# Substitutions in an antibody Fv modelled against a DUF5658 protein

The starting design was an antibody Fv set against helices and loops of a DUF5658 domain-containing protein from Bacillaceae. All structures were computed rather than measured, and each effect described reflects a prediction of interface quality.

Target sequence: MVELIRIGITVVLTTQASYFAAMILVYESMMDWYEWSTFPDPENIFEKTVNVVTASFIGVAYWAGLRVKKRNWFMKRVYLVGYLSVYTIFATIVYNILYSFVKFLGRTFGWS

Starting design: VH: EVQLQESGPSLVKPSQTLSLTCSVTGDSTGHGFWSWIRKFPGNKLEYMGYIYSDGDTDYHPSLKSRISITRDTSKNQYYLQLNSVTTEDTATYYCARYSMAYWGQGTSVTVSS VL: DIVLTQSPATLSVTPGDSVSLSCRASQSIYGPLHWYQQKSHESPRLLIKYVSTRMSGIPSRFSGSGSGTDFTLSINSVETEDFGMYFCQQSFDSPYTFGGGTKLEIK

Predicted structure:
């Protein structure tokens, strides 16, 4: 149980980082991919669920992409490298906090 | 399939405001960049500016004092306003999605007395 | 502003000929250089993005090449539907700019 949850947290965080890295290489394609994968005006639970799941995996990278939209082609990459660096620091912190909490729950409720 | 259609007056008098509407189908103006481009007599193209999903805009510096691009996501439309027009603003105006793969048909606007 | 200079201004050819259209930038723009075709009474159509990537549905007789400041659109064996205006456009830095265009016409 605890190990499965840890793996799940790792997958979510590393997927975000992978998308981030891809955005540095092919910015416009990755911005387009997110937009075609989400619903800006969701009308039902399926569309809302798709948006939440997509944002959980790659939404931070998309947000960073929006922050650099006015930079020239080269400076977009420079700023995105900076944003990826900041993301890596926060993701490490979040991972450690969430993993510690999951371990606490496992001890409290007798999970393996 | 993304489709864009421009609409608005074909004749505007000097010093008035040119107002154009782009109606979008097949995508939402809630995401992405949405642009206005114009083609002058003599086949010169000018990128006028864009509006992004968060309402932020970027305009050509020569137009910045008199251009405004806005949108209404509930109608899935975005708009061009160009103030204080002159005969030099006579052109065919296009709306386009930011990759510039999707263009409207264009609308011809003449500025004359 | 980045100025894109297209040459020649007019290119008269017979169907079946192979041609090259030139676009020269006033400064180095790396990769965000795009090519458009505009036929009479039509909207511009994106042919090639990022120097050499052909858009879906564009015939293989169209190809792009170049780097730095010098870019070329090549058309192998021009067909009758290819006649019209061709524009290059840069998206390296704002304001985005277009070239002056090359008219491809029947001889």
């Amino acid at each position: 149980m605890v190990e499965l949850i840890r793996i799940g947290i790792t997958v979510v965080l590393t997927t975000q980082a992978s998308y981030f890295a891809a955005m540095i290489l092919v910015y416009e394609s990755m911005m387009d991919w997110y937009e075609w994968s989400t619903f800006p005006d969701p009308e039902n639970i399926f569309e809302k669920t798709v948006n939440v799941v997509t944002a959980s995996f790659i939404g931070v990278a998309y947000w960073a992409g929006l922050r650099v939209k006015k930079r020239n082609w080269f400076m977009k990459r420079v700023y995105l490298v900076g944003y990826l660096s900041v993301y890596t620091i926060f993701a490490t912190i979040v991972y450690n906090i969430l993993y510690s909490f999951v371990k606490f729950l496992g001890r409290t409720f007798g999970w393996s | 399939e993304v489709q864009l259609q421009e609409s608005g007056p074909s004749l505007v008098k000097p010093s008035q405001t040119l107002s154009l509407t782009c109606s979008v189908t097949g995508d939402s103006t809630g995401h992405g960049f949405w642009s206005w481009i114009r083609k002058f007599p003599g086949n010169k193209l000018e990128y006028m500016g864009y509006i992004y999903s968060d309402g932020d805009t970027d305009y050509h510096p020569s137009l910045k004092s008199r251009i405004s691009i806005t949108r209404d996501t509930s109608k899935n439309q975005y708009y061009l306003q160009l103030n204080s027009v002159t005969t030099e603003d006579t052109a065919t105006y296009y709306c386009a999605r930011y990759s510039m793969a999707y263009w409207g048909q264009g609308t011809s606007v003449t500025v004359s007395s | 502003d980045i100025v894109l200079t297209q040459s020649p201004a007019t290119l008269s050819v017979t169907p079946g000929d192979s041609v090259s259209l030139s676009c020269r930038a006033s400064q180095s723009i790396y990769g965000p250089l795009h090519w458009y075709q505009q036929k009479s009474h039509e909207s511009p159509r994106l042919l090639i993005k990022y120097v050499s990537t052909r858009m879906s549905g564009i015939p293989s007789r169209f190809s792009g090449s170049g780097s730095g400041t010098d870019f070329t659109l090549s058309i192998n064996s021009v067909e009758t539907e290819d006649f019209g205006m061709y524009f290059c456009q840069q998206s390296f830095d704002s304001p985005y700019t277009f070239g002056g265009g090359t008219k491809l016409e029947i001889k």

Numbering is sequential along each chain. Binder residues are marked VH or VL, and unmarked residues belong to the target.

VH His31 lay against Glu35 and Pro40, while the backbone of VH Gly32 hydrogen-bonded to Glu35. VH Asp54 formed a salt bridge with Lys69, VH Asp56 paired with both Lys69 and Lys70, and VH Tyr52 rested on Leu66 and Lys69. VL Tyr30, VL Pro32 and VL Phe92 surrounded Trp73, and VH Tyr98 and VL Tyr50 reached Glu28.

## Round 1: VH S53Y/D54L

VH S53Y/D54L ranked far lower than the starting design. VH Ser53 had only grazed Tyr62, whereas VH Asp54 had paired with Lys69, which leucine cannot do. The variant could not be placed reliably, so a cost from the missing charge remained an inference.

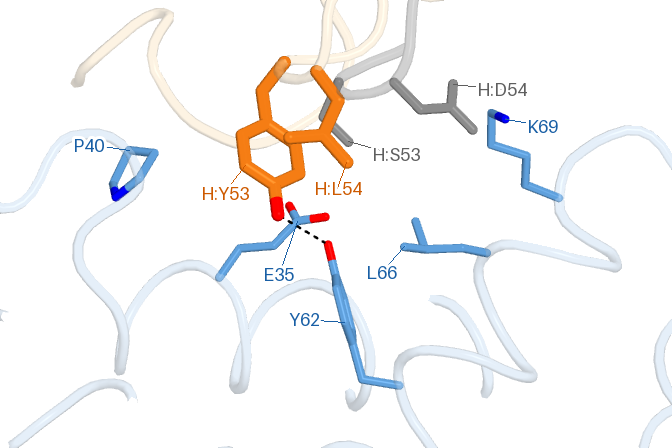
VH S53Y/D54L near Glu35, Tyr62 and Lys69, with old side chains gray, new ones orange and target residues blue. The close-ups each come from a single predicted structure, whose polar contacts are dashed; the description keeps to bonds found in a majority of the models.

## Round 2: VH H31I/D56H

VH H31I/D56H came out far behind in the prediction. It removed the ring lying on Glu35 and Pro40 and the carboxylate bridging both target lysines. No dependable structure showed what replaced those contacts.

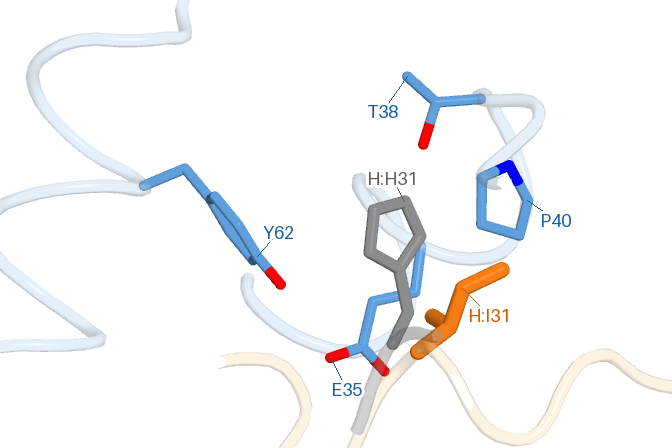
VH H31I laid onto the earlier pose, near Glu35 and Pro40.

## Round 3: VH H31R/M100G

VH H31R/M100G ranked higher and became the running best. The arginine still lay against Glu35 and Pro40 and added hydrogen bonds to the backbone of Glu35 and Thr38, as suits a long side chain rich in donors. VH Tyr52 also gained contact with Lys70. VH position 100 had no stable contact before or after, although an indirect contribution could not be excluded.

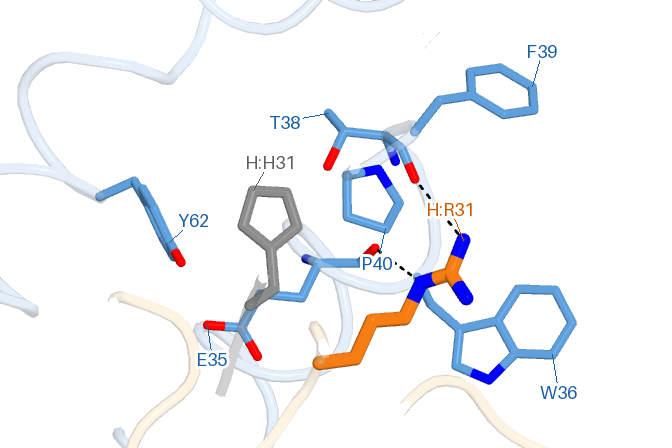
VH H31R with Glu35, Thr38 and Pro40.

## Round 4: VH R31K/Y52K/S53L and VL F92L

Predicted affinity was far lower with VH R31K/Y52K/S53L and VL F92L, and the binding geometry was uncertain. The substitutions removed the arginine, the VH Ser53 hydroxyl that bonded to Glu35 and Tyr62, and aromatic rings facing Lys69 and Trp73. A lysine beside Lys69 and Lys70 may also have been repelled.

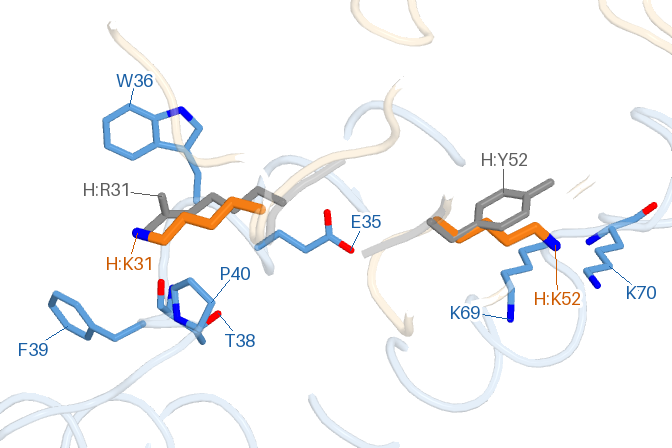
VH R31K/Y52K laid onto the earlier pose, near Glu35, Lys69 and Lys70.

## Round 5: VH S28E/G30T/Y52E/D54L

VH S28E/G30T/Y52E/D54L was computed to be strongly unfavorable. VH Ser28 and VH Gly30 had merely brushed Pro40, so losing the ring and salt bridge at Lys69 seemed the likelier cause, though no reliable model of the complex emerged.

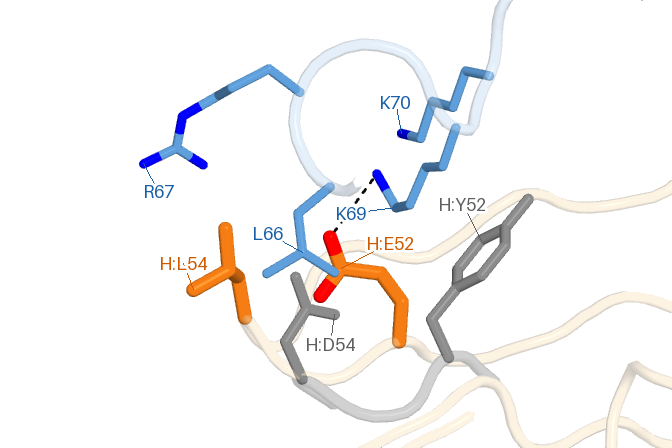
VH Y52E/D54L with Leu66, Lys69 and Lys70.

## Round 6: VH D56E and VL P32W

Combining VH D56E with VL P32W was predicted to be very harmful. Glutamate preserved the charge facing Lys69 and Lys70 but lengthened its reach, while tryptophan put a bulky ring where proline had met Trp73. Crowding was plausible, but the pose was too uncertain to show it.

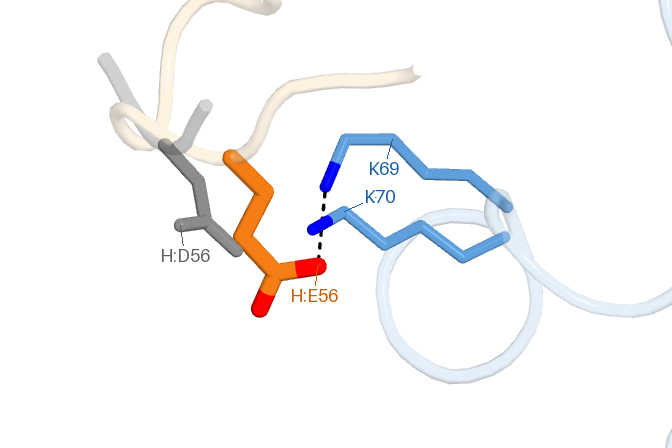
VH D56E with Lys69 and Lys70.

## Round 7: VH D54V and VL D93N

The design carrying VH D54V and VL D93N ranked far lower. Two carboxylates disappeared, one paired with Lys69 and one resting on Asn72. Without a trustworthy placement, the new contacts were unknown.

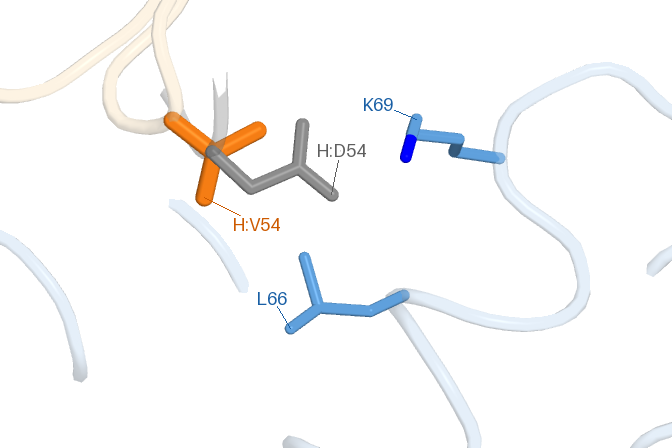
VH D54V with Leu66 and Lys69.

## Round 8: VH F33Y/A101G and VL G31I/F92Y

VH F33Y/A101G with VL G31I/F92Y came out ahead in the prediction, and all four were carried forward. VL Ile31 reached Trp73, which glycine had not, plausibly burying more of the indole. VL Tyr92 retained the contacts with Asn72, Trp73 and Phe74, including a backbone hydrogen bond to Trp73. VH Tyr33 only skimmed Tyr27 and Lys69, VH position 101 stayed out of steady contact, and VH Asp27 newly met Trp36. No single substitution could be credited.

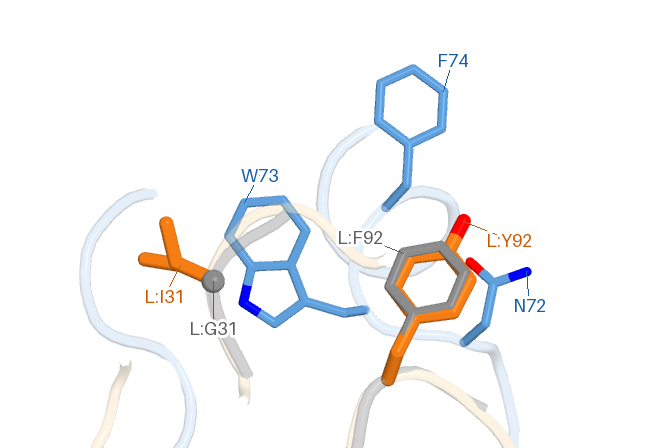
VL G31I/F92Y with Asn72, Trp73 and Phe74.

## Round 9: VH S28Q/D54P

VH S28Q/D54P ranked far below the new running best. Neither new residue engaged the target steadily, and a salt bridge to Lys69 vanished. VH Arg31 also lost its bonds to the target backbone and VH Asp27 left Trp36, suggesting a wider disturbance.

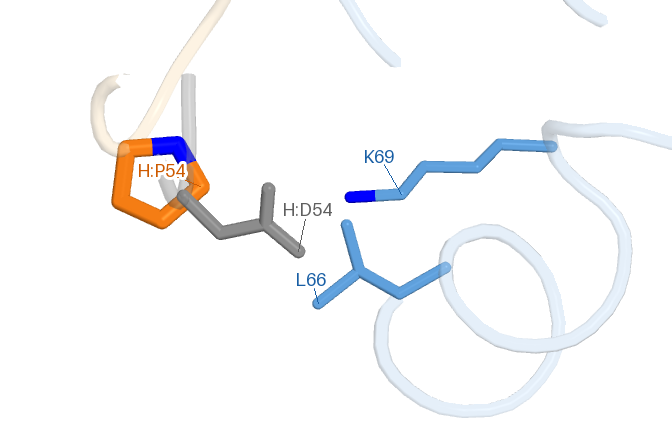
VH D54P with Leu66 and Lys69.

## Round 10: VH S53R/D54Q

VH S53R/D54Q lowered predicted affinity. Arginine exchanged the serine's hydrogen bond to Glu35 for one to Thr38 and lay along Glu35 and Pro40. Glutamine did not hold Lys69, and both VH Tyr52 and VH Asp56 lost Lys70. The new contacts apparently did not offset those losses.

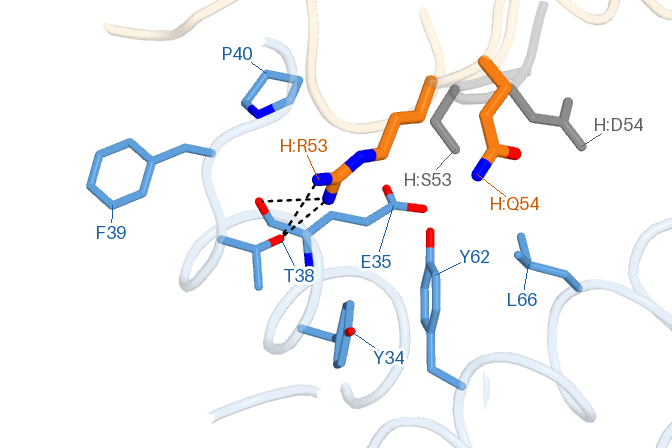
VH S53R/D54Q with Glu35, Thr38 and Pro40.

## Round 11: VH R31T/Y52I

The prediction put VH R31T/Y52I far behind. Threonine still touched Glu35 but lacked the arginine's hydrogen bonds and its reach to Trp36 and Pro40. Isoleucine met Lys69 but not Lys70. Shorter side chains seemed to cover these sites poorly, despite a new salt bridge between VH Arg97 and Asp32.

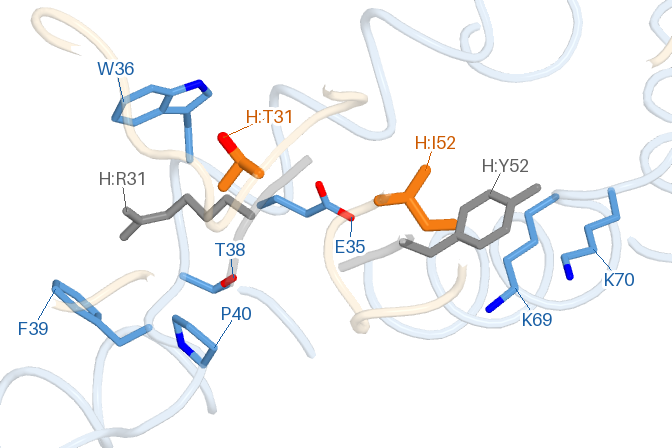
VH R31T/Y52I with Glu35, Pro40, Lys69 and Lys70.

## Round 12: VH Y52W and VL D93H

VH Y52W with VL D93H was computed to be unfavorable. Tryptophan kept Lys69 but lost Lys70, while histidine met Asn72 as aspartate had. VH Tyr98 gained a hydrogen bond to Asp32, and VH Asp27 left Trp36. The larger ring may have fitted the target lysines less well.

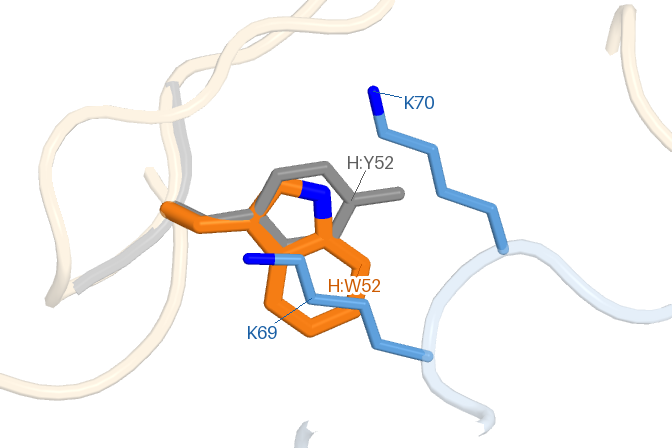
VH Y52W with Lys69 and Lys70.

## Round 13: VL Y30L/P32M

Predicted affinity fell sharply with VL Y30L/P32M. Both new residues touched Trp73, but leucine missed the tyrosine's contact with Phe74, and VL Ile31 came off Trp73. VH Tyr52 traded Lys70 for Glu35 and Leu66. Flexible aliphatic chains perhaps enclosed the aromatic patch less well than rings.

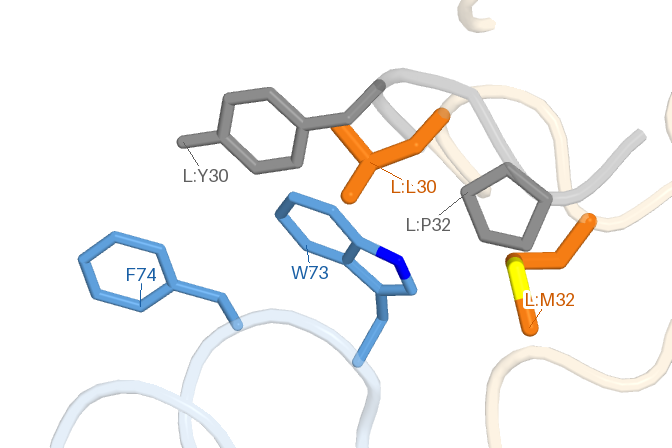
VL Y30L/P32M with Trp73 and Phe74.

## Round 14: VH R31N/D54W

VH R31N/D54W was predicted to be very harmful. Of the arginine's contacts, asparagine retained only packing against Glu35. Tryptophan gave up the Lys69 salt bridge for glancing contact with Tyr62 and Leu66, and VH Asp56 lost Lys70, thinning the polar network at both sites.

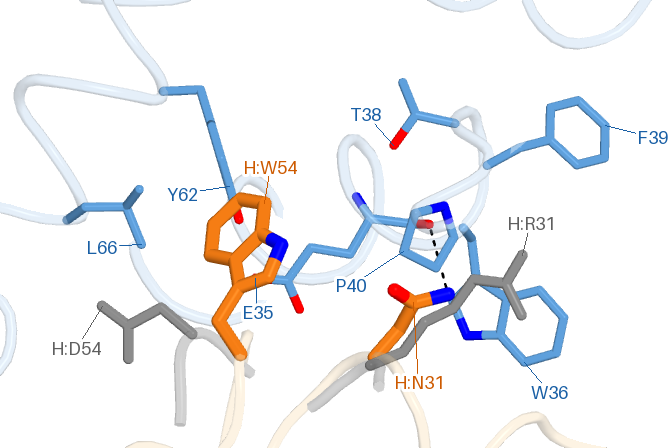
VH R31N/D54W with Glu35, Tyr62 and Leu66.

## Round 15: VH R31Y and VL Y92I

With VH R31Y and VL Y92I, the design ranked far lower. It lacked the guanidinium that had bonded to Glu35 and Thr38 and the ring spanning Asn72 to Phe74. Its placement was too doubtful to interpret further.

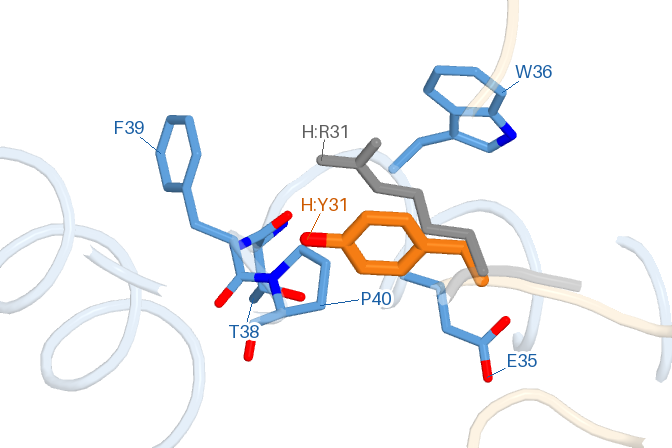
VH R31Y laid onto the earlier pose, near Glu35, Thr38 and Pro40.

## Round 16: VH Y33Q/D56T

VH Y33Q/D56T was predicted to be harmless, ranking about level, and was not carried forward. Glutamine dropped the tyrosine's marginal contacts, and VH Asp27 left Trp36. Threonine replaced two salt bridges with a hydrogen bond to Lys69, suggesting that VH position 56 did not require a charge.

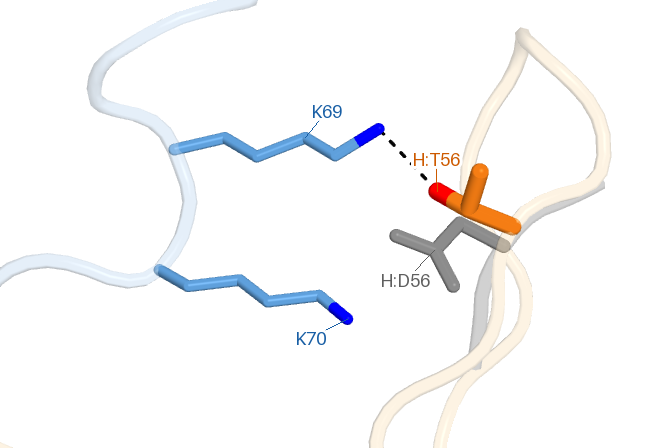
VH D56T with Lys69 and Lys70.

## Round 17: VH G30A/Y98D

VH G30A/Y98D was computed to be favorable and became the running best. Alanine settled against Pro40, which glycine had only grazed, a sensible match of methyl group and nonpolar ring. Aspartate lost the tyrosine's hydrogen bond to Glu28 and made no stable contact, leaving its role unexplained. VH Tyr52 gained a hydrogen bond to Glu35 but lost Lys70, and VH Asp27 left Trp36.

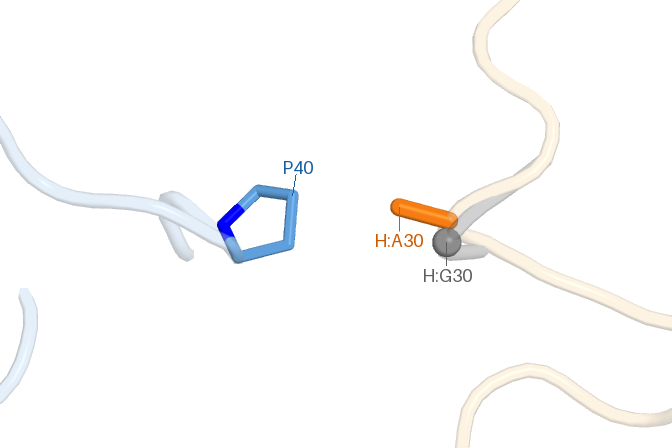
VH G30A with Pro40.

## Round 18: VH R31H/S53G and VL Y30F/Y92F

VH R31H/S53G with VL Y30F/Y92F came out behind in the prediction. Histidine still bonded to the Glu35 backbone but lost Thr38 and Pro40, and glycine lost the serine's bond to Glu35. Both phenylalanines preserved the tyrosines' contacts, which pointed tentatively to the VH substitutions.

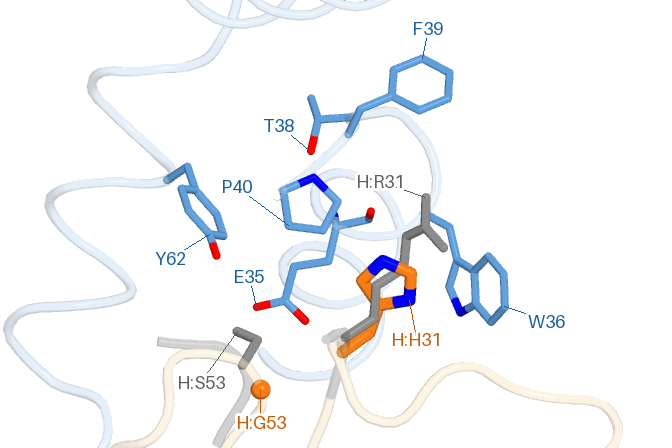
VH R31H/S53G with Glu35, Thr38 and Pro40.

## The final design and the target's preferences

The best design came from round 17 and ranked far higher than the start, with a moderately confident predicted interface. It carried VH G30A/H31R/F33Y/Y98D/M100G/A101G and VL G31I/F92Y.

Final design: VH: EVQLQESGPSLVKPSQTLSLTCSVTGDSTARGYWSWIRKFPGNKLEYMGYIYSDGDTDYHPSLKSRISITRDTSKNQYYLQLNSVTTEDTATYYCARDSGGYWGQGTSVTVSS VL: DIVLTQSPATLSVTPGDSVSLSCRASQSIYIPLHWYQQKSHESPRLLIKYVSTRMSGIPSRFSGSGSGTDFTLSINSVETEDFGMYFCQQSYDSPYTFGGGTKLEIK

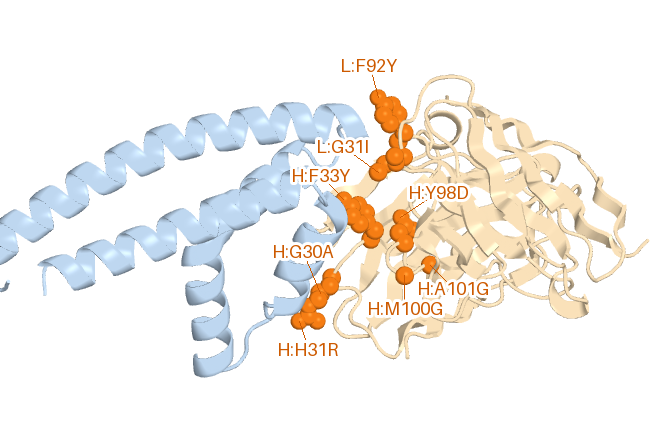
The final complex, with the target pale blue, the binder pale orange and side chains differing from the start as orange spheres.

Because substitutions always came in groups, the preferences of individual positions were inferred. Around Glu35, Thr38 and Pro40, the predictions favored arginine at VH 31 to bond with the target backbone, supported by alanine at VH 30 and serine at VH 53. At Lys69 and Lys70, they favored tyrosine at VH 52, aspartate at VH 54, and a short polar residue, aspartate or threonine, at VH 56. Around Trp73 and Phe74, they favored aromatic rings at VL 30 and VL 92, with isoleucine at VL 31 and proline at VL 32.

The changes to avoid were replacing VH Arg31, VH Tyr52, VH Asp54 or VL Pro32, and making VL 30 or VL 92 aliphatic: every variant that included one of these ranked lower.